A nanobody against a FinO-like protein

The binder covers a patch of strands and adjoining loops on a fertility inhibition FinO-like protein from Acaryochloris, possibly one domain of it. Much of this surface is nonpolar, with polar side chains and backbone groups available for hydrogen bonding. All structures and binding effects described here are computed, not measured.

The target: MATAANIQITCKISEIPKSKIVNGLVEFYLTENNQAVIVRVKPKQFKKLTDHQFEYWAASIVGKLGPVNARGFELLNPGIQVYPRKPKAGEAPNPSSNQTNPPSTGKKNLTEGVHFG

The starting nanobody: QVQLQESGGGLVQAGDSLRLSCAASGRTSSIVWMGWFRQAPGKEREFVAGIRVSSGSTHYADFVKGRFTISRDNVKNTVYLQMNSLKPEDTAVYYCAALALIVSGGINTLRLYWGQGTQVTVSS

In silico complex, binder last:
Amino acid sequence: MATAANIQITCKISEIPKSKIVNGLVEFYLTENNQAVIVRVKPKQFKKLTDHQFEYWAASIVGKLGPVNARGFELLNPGIQVYPRKPKAGEAPNPSSNQTNPPSTGKKNLTEGVHFG
Amino acid sequence: QVQLQESGGGLVQAGDSLRLSCAASGRTSSIVWMGWFRQAPGKEREFVAGIRVSSGSTHYADFVKGRFTISRDNVKNTVYLQMNSLKPEDTAVYYCAALALIVSGGINTLRLYWGQGTQVTVSS
Repeated sequence: MATAANIQITCKISEIPKSKIVNGLVEFYLTENNQAVIVRVKPKQFKKLTDHQFEYWAASIVGKLGPVNARGFELLNPGIQVYPRKPKAGEAPNPSSNQTNPPSTGKKNLTEGVHFG
Repeated sequence: QVQLQESGGGLVQAGDSLRLSCAASGRTSSIVWMGWFRQAPGKEREFVAGIRVSSGSTHYADFVKGRFTISRDNVKNTVYLQMNSLKPEDTAVYYCAALALIVSGGINTLRLYWGQGTQVTVSS
């Protein structure tokens, strides 16, 4: 439709969100200030977050405005793109795991057990 | 920032009509969607009706079944909810909501803003 008011929304993340499988899709929430953006993607799309080899990375999640709900809104037809970024001075590499891992102190998480942020 | 002010709530009898209004102020040019939610005691806030600002496209919850109509006055940045054939089950606080575009660091996102709510009570 030539008059469609399709709003393109870009969300940026640098950590892998906690997710669950719902009806064959990977579902996760991007939350900020008591607001949520609901994202549902095919598993192949979600694997882009886990299968890249960048130490310092960000991802864009792009979609159109979908249904509005009491916590925020859903993205329609979301896509994920991962890209490398330059670290800030003293920054540890991005975690490749769920944000529920406990923070660690002064050590790389691969050799010392718990996640360091 | 966006501010929203609802009006038009009240006490009515089953079968009556009410018209709710929501006036937006502040950064109104950034609003891309406006709508209505409601919350009955002990229940979660639920979607009622919404309208996309640019297209005028409207959407309704299934329970509306043609009884409510959302409309918008672009000049006044005001949305209305015409509620007809009201039932006791429609008793709730009705909240106006707006999604506004936020641009930060080259990233587009939307923030949801809420009014204070207006009470609608439908007696049998």

Numbering runs sequentially along each chain, without an antibody scheme. Every swap is in the binder, and each variant is compared with the template, the best design so far.

At the start, the binder's Val32 and Trp33 in CDR1 rest against the target's Ile7 and Val68, respectively. Arg52 in CDR2 meets target Leu65, CDR3 reaches target Ile9, Gln35, Leu65 and Phe73, and framework residues Phe37 and Trp114 cover the target loop around Ala70.

Do R52I, N108L and L110V together weaken or strengthen the grip? They are predicted to weaken it greatly. In the template, Arg52 hydrogen-bonds to the backbone of target Leu65, Leu110 in CDR3 lies against target Ile9 and Phe73, and nearby Asn108 has no steady partner. The variant finds no reliable placement. Isoleucine cannot make arginine's hydrogen bond, but no single swap can be blamed.

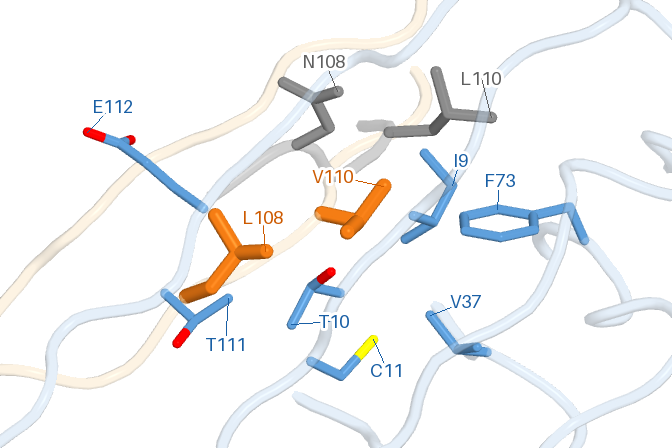
L110V and N108L near target Ile9, Val37 and Phe73, with old side chains gray, new ones orange and target residues blue. Only one of the repeated predictions is pictured each time, with dashes for its possible hydrogen bonds; the discussion ignores those that don't recur across predictions.

Does binding survive L99I intact? No, predicted binding falls sharply. Leu99 in CDR3 nestles against target Leu65 and Phe73, whereas the isoleucine version cannot be placed with confidence. The two side chains are equally large and similarly greasy, so shape probably matters here.

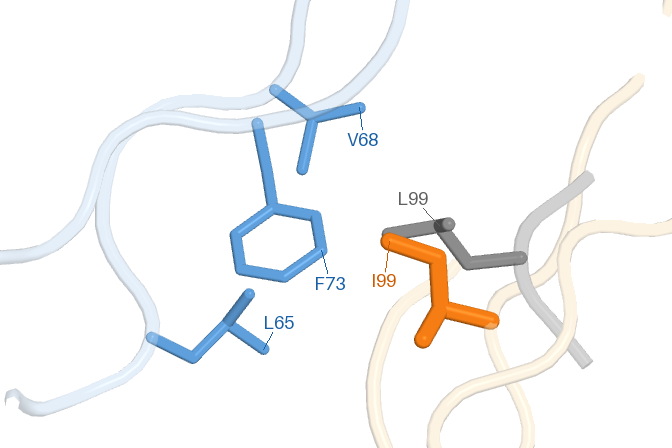
L99I beside target Leu65, Val68 and Phe73.

Good or bad for binding: L110N, R111Y and L112I, all in CDR3? Bad, by prediction. Leu110 and Leu112 make backbone hydrogen bonds to target Gln35, while Arg111 grazes target Asn33 and Gln35. The variant's position is uncertain. A polar asparagine facing target Ile9 and Phe73 may be one cost.

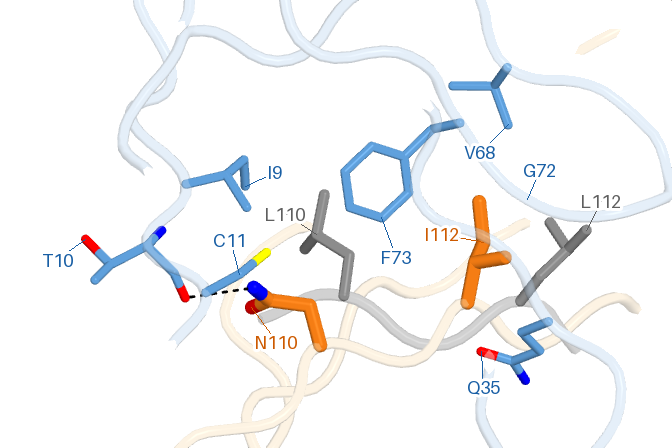
L110N and L112I near target Ile9, Gln35, Val68 and Phe73.

Does L110A leave binding unchanged? No, predicted binding rises greatly, and this becomes the template. Alanine gives up leucine's contact with target Ile9 but keeps target Phe73 and the backbone hydrogen bond to target Gln35. The binder shifts, and its Leu112 now reaches target Val68. A smaller side chain may let the loop settle better.

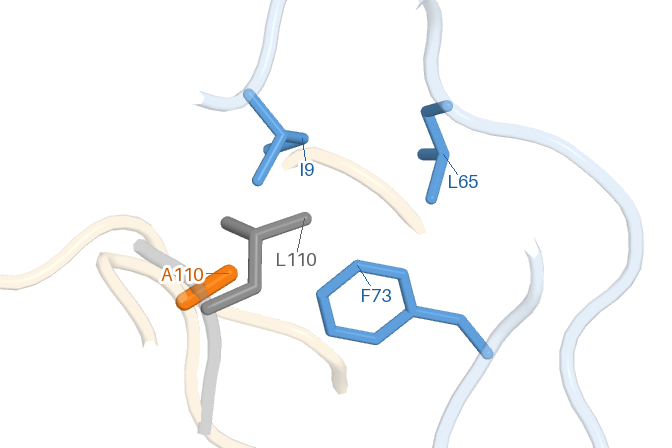
L110A beside target Ile9, Leu65 and Phe73.

Is the variant with R52Y, L99A and I107T a stronger binder, a weaker one, or no different? Weaker, as modelled. Tyr52 only brushes target Gly66, and Ala99 has no steady partner, so both lose their hold on target Leu65. In CDR3, Thr107 touches target Thr10 in place of isoleucine's contact and backbone hydrogen bond with target Glu32. Any of these losses could contribute.

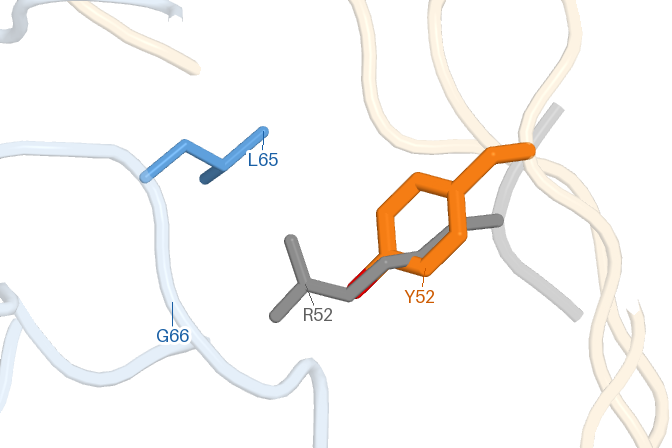
R52Y beside target Leu65 and Gly66.

Are G106R, I107T and N108G harmful or helpful to the complex? Very harmful, the prediction says. In the template's CDR3, Gly106 skims target Lys12 and Glu32, Ile107 and Asn108 make backbone hydrogen bonds to that glutamate, and Asn108 leans on target Val37. No dependable arrangement emerges for the variant. Removing one glycine and adding another may change how the loop bends.

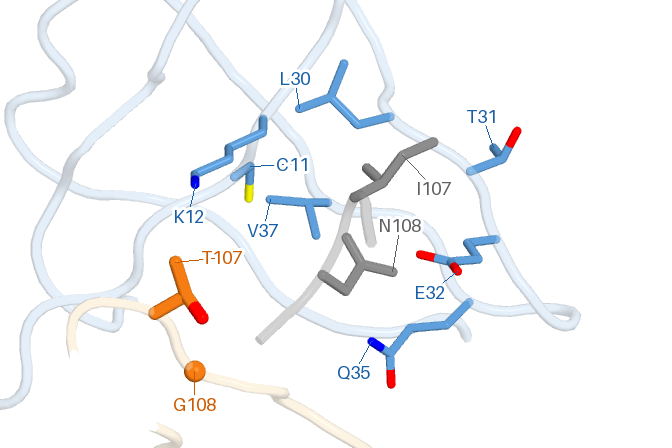
I107T and N108G, laid onto the template's pose, near target Lys12, Glu32 and Val37.

Do S54V and G106S weaken or strengthen the grip? They are predicted to strengthen it, and both enter the template. Position 54 in CDR2 grazes target Ala5 before and after. Ser106 brushes target Thr10 instead of Lys12 and Glu32, while the binder's Ile107 gains contact with target Lys12. These small changes do not clearly explain the gain or show which swap supplies it.

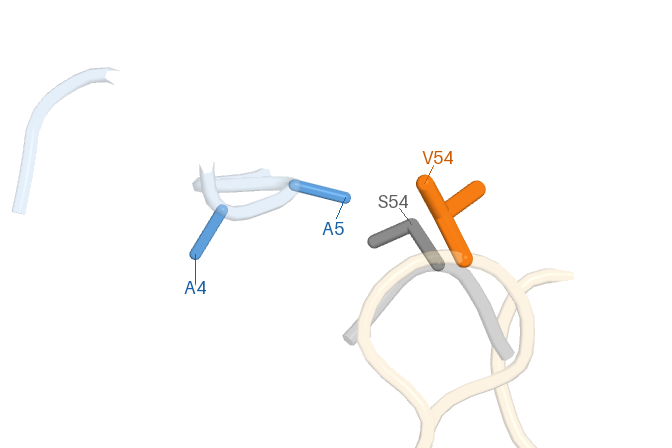
S54V beside target Ala4 and Ala5.

Does binding survive V54I intact? Yes, predicted binding is about the same, and the template keeps valine. Isoleucine rests against target Ala4, where valine only skims target Ala5. This spot seems to have room for an extra carbon without rewarding it.

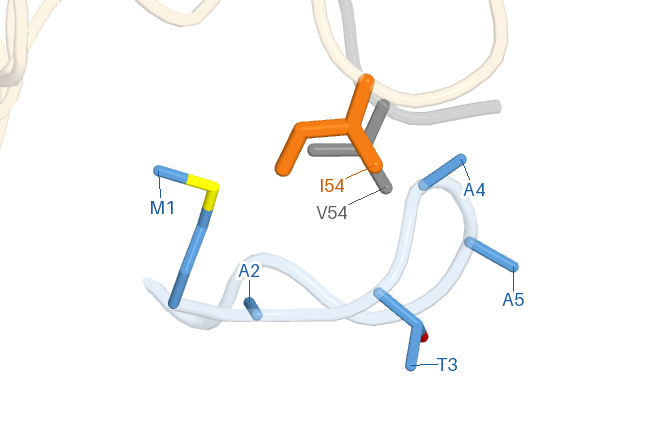
V54I beside target Ala4 and Ala5.

Good or bad for binding: I107V, R111I and L112F? Very bad, as computed. The template's Ile107 touches target Lys12, Arg111 lies loosely by target Asn33 and Gln35, and Leu112 meets target Gln35 and Val68. The variant has no trustworthy fit. The phenylalanine ring may crowd the site, and isoleucine at 111 offers its polar neighbours no side-chain hydrogen bond.

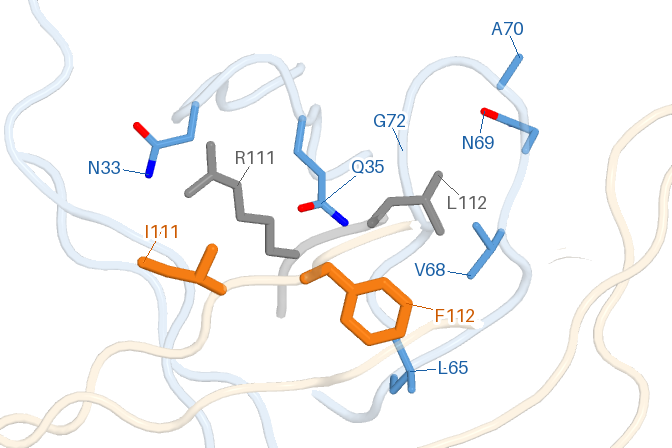
L112F and R111I near target Asn33, Gln35 and Val68.

Do R52K, V54L and A110E leave binding unchanged? No, predicted binding drops steeply, and the placement becomes unreliable. Glutamate brings bulk and charge to where alanine meets target Phe73, a plausible penalty. Lysine may also fail to reproduce arginine's hydrogen bond to target Leu65, while position 54 had only a faint contact with target Ala5 to lose.

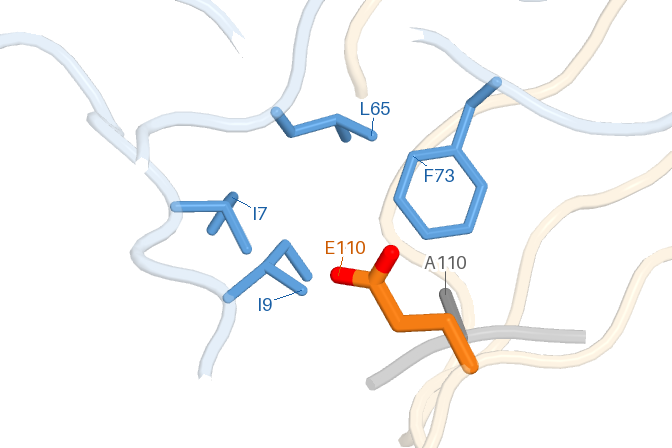
A110E, laid onto the template's pose, near target Ile9, Leu65 and Phe73.

Stronger binder, weaker binder or no change: W33T, R52K and I107F? A much weaker binder is predicted, with no settled position. The swaps alter the side chains touching target Val68, Leu65 and Lys12, respectively. Threonine offers far less nonpolar surface than tryptophan, though the other swaps may matter as much.

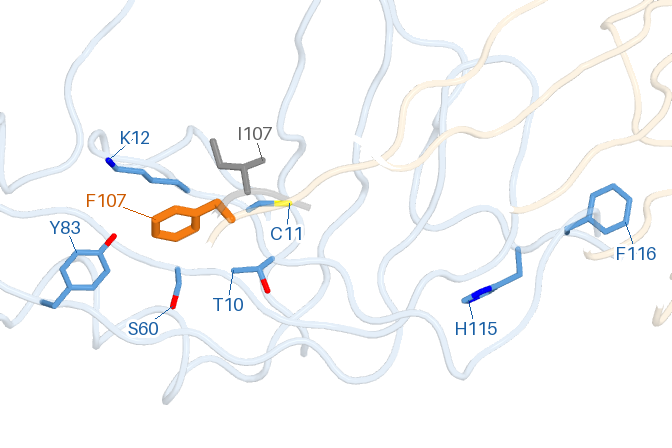
I107F near target Thr10, Cys11 and Lys12.

Are W33V and R111H harmful or helpful? Very harmful in the model, which cannot confidently dock the variant. Trp33 covers target Val68, whereas Arg111 only brushes target Asn33 and Gln35. Losing the large ring is the likelier cause, though it is never tested alone.

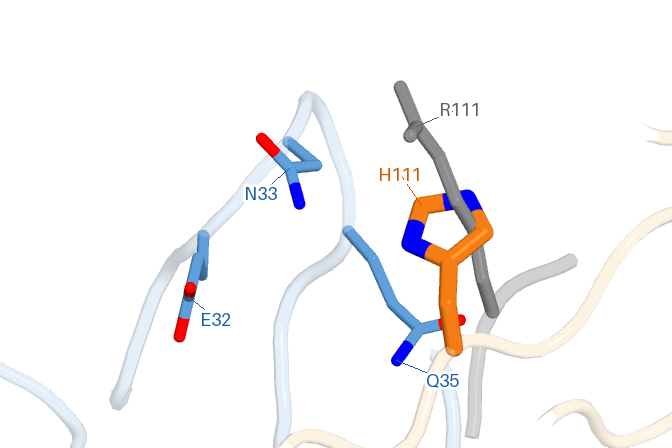
R111H beside target Glu32, Asn33 and Gln35.

Does L112I weaken or strengthen the grip? It weakens the predicted grip. The backbone hydrogen bond to target Gln35 remains, but the side chain trades target Val68 for Gly72. Branching closer to the backbone apparently steers it away from the more substantial nonpolar partner.

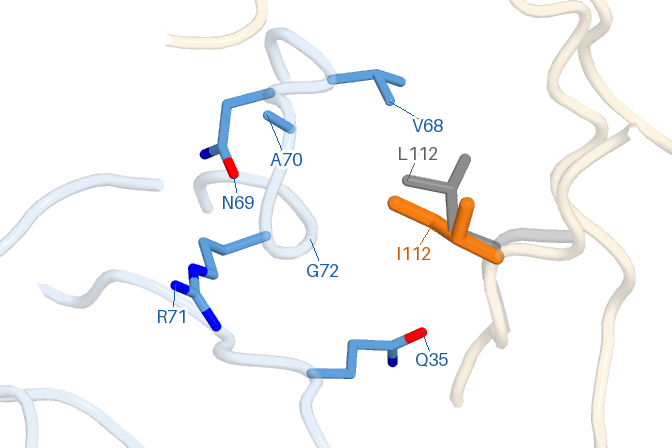
L112I near target Gln35, Val68 and Gly72.

Does binding survive N108S, T109D and R111Q intact? Yes, it is predicted to improve, and this CDR3 variant becomes the template. Ser108 gives up asparagine's hydrogen bonds to the backbone of target Gln8 and Thr10. However, Asp109 settles against target Ile9 and Thr10 and hydrogen-bonds to the latter's backbone, where threonine made only glancing contacts. Gln111, unlike the loosely placed arginine, hydrogen-bonds to both the side chain and backbone of target Asn33 and rests against target Gln35.

Elsewhere, the binder's Ser106 bonds to target Asn33, Ile107 exchanges its contact with target Lys12 for a backbone-to-backbone hydrogen bond, and framework Arg45 reaches target Ala70. This richer network probably explains the gain, with the credit undivided among the swaps.

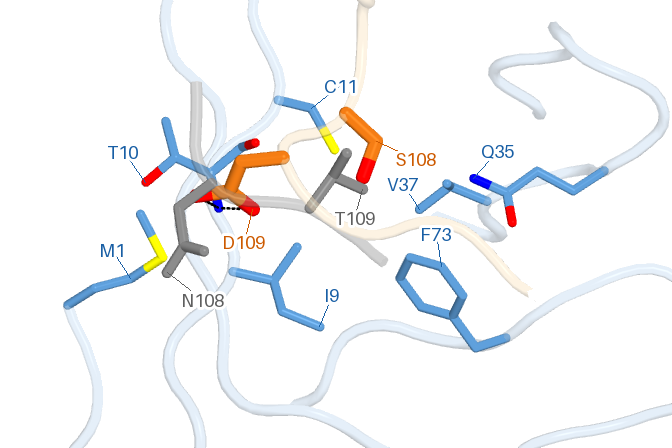
T109D and N108S near target Ile9, Thr10, Gln35 and Val37.

Good or bad for binding: S106G and D109S? Very bad, by prediction. Gly106 loses the hydrogen bond to target Asn33, and Ser109 merely skims target Ile9 and Thr10, without aspartate's hydrogen bonds. The binder's Ile107 lets go of target Lys12 and Leu30, and Arg52 loses its close fit against target Leu65. New contacts with target Ile7 and Thr10 evidently do not compensate.

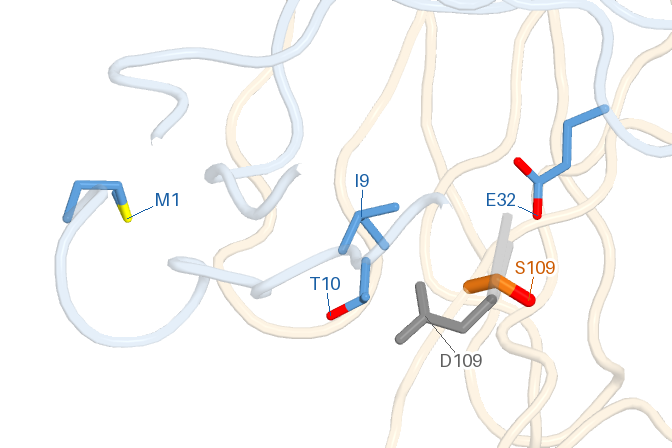
D109S beside target Ile9, Thr10 and Glu32.

Do V32W, D109F and L112Y leave binding unchanged? No, computed binding goes far down, with no credible placement. Large rings replace Val32 against target Ile7, Asp109 against target Ile9 and Thr10, and Leu112 against target Val68 and Gly72. Crowding is a reasonable guess.

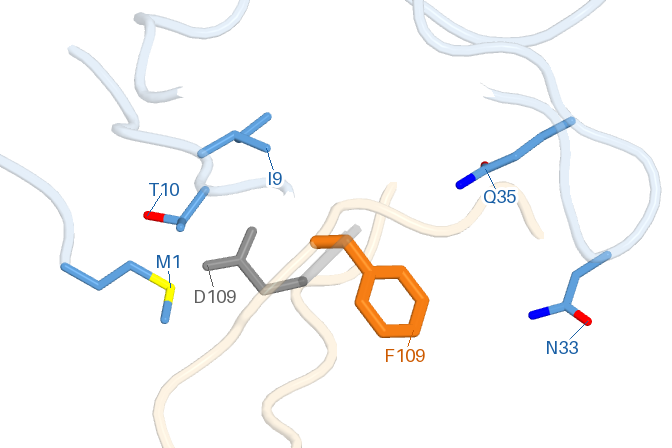
D109F, laid onto the template's pose, near target Ile9, Thr10 and Gln35.

Stronger binder, weaker binder or no change: L99F? Much weaker, as predicted. Leucine fits against target Leu65 and Phe73, but with phenylalanine the binder's position is unresolved. Together with the isoleucine result, this suggests that the site needs leucine's shape as well as its greasiness.

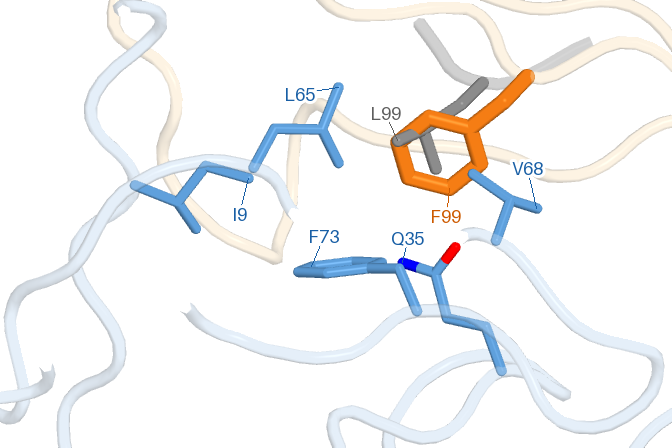
L99F near target Leu65, Val68 and Phe73.

The best design carries S54V, G106S, N108S, T109D, L110A and R111Q. It is predicted to bind far better than the start, with a confidently modelled interface.

Its sequence: QVQLQESGGGLVQAGDSLRLSCAASGRTSSIVWMGWFRQAPGKEREFVAGIRVVSGSTHYADFVKGRFTISRDNVKNTVYLQMNSLKPEDTAVYYCAALALIVSGSISDAQLYWGQGTQVTVSS

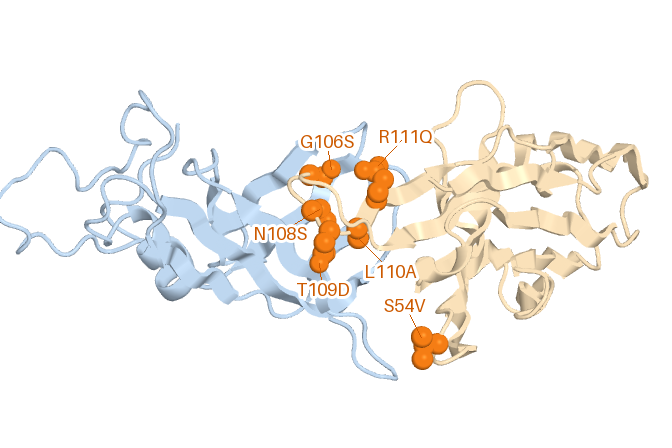
The final complex, with the target pale blue, the binder pale orange and side chains that differ from the start as orange spheres.

What does this target want from a binder? The predictions favor a closely fitted nonpolar core: leucine at 99 against target Leu65 and Phe73, small alanine at 110 by target Ile9 and Phe73, and leucine at 112 reaching target Val68. Single swaps support each choice. Val32, Trp33, Arg52 and the framework contacts around target Ala70 remain throughout, though none is tested alone, and position 54 accepts valine or isoleucine.

Around that core, the predictions favor hydrogen bonding from CDR3: Ser106 and Gln111 to target Asn33, Asp109 to target Thr10, and the backbone of Ile107 to target Lys12 and Glu32. They argue against isoleucine at 99 or 112 and phenylalanine at 99. Less certainly, since the swaps come in groups, they also discourage shrinking Trp33, replacing Arg52, putting polar or charged side chains at 110, and adding large rings at 109 or 112.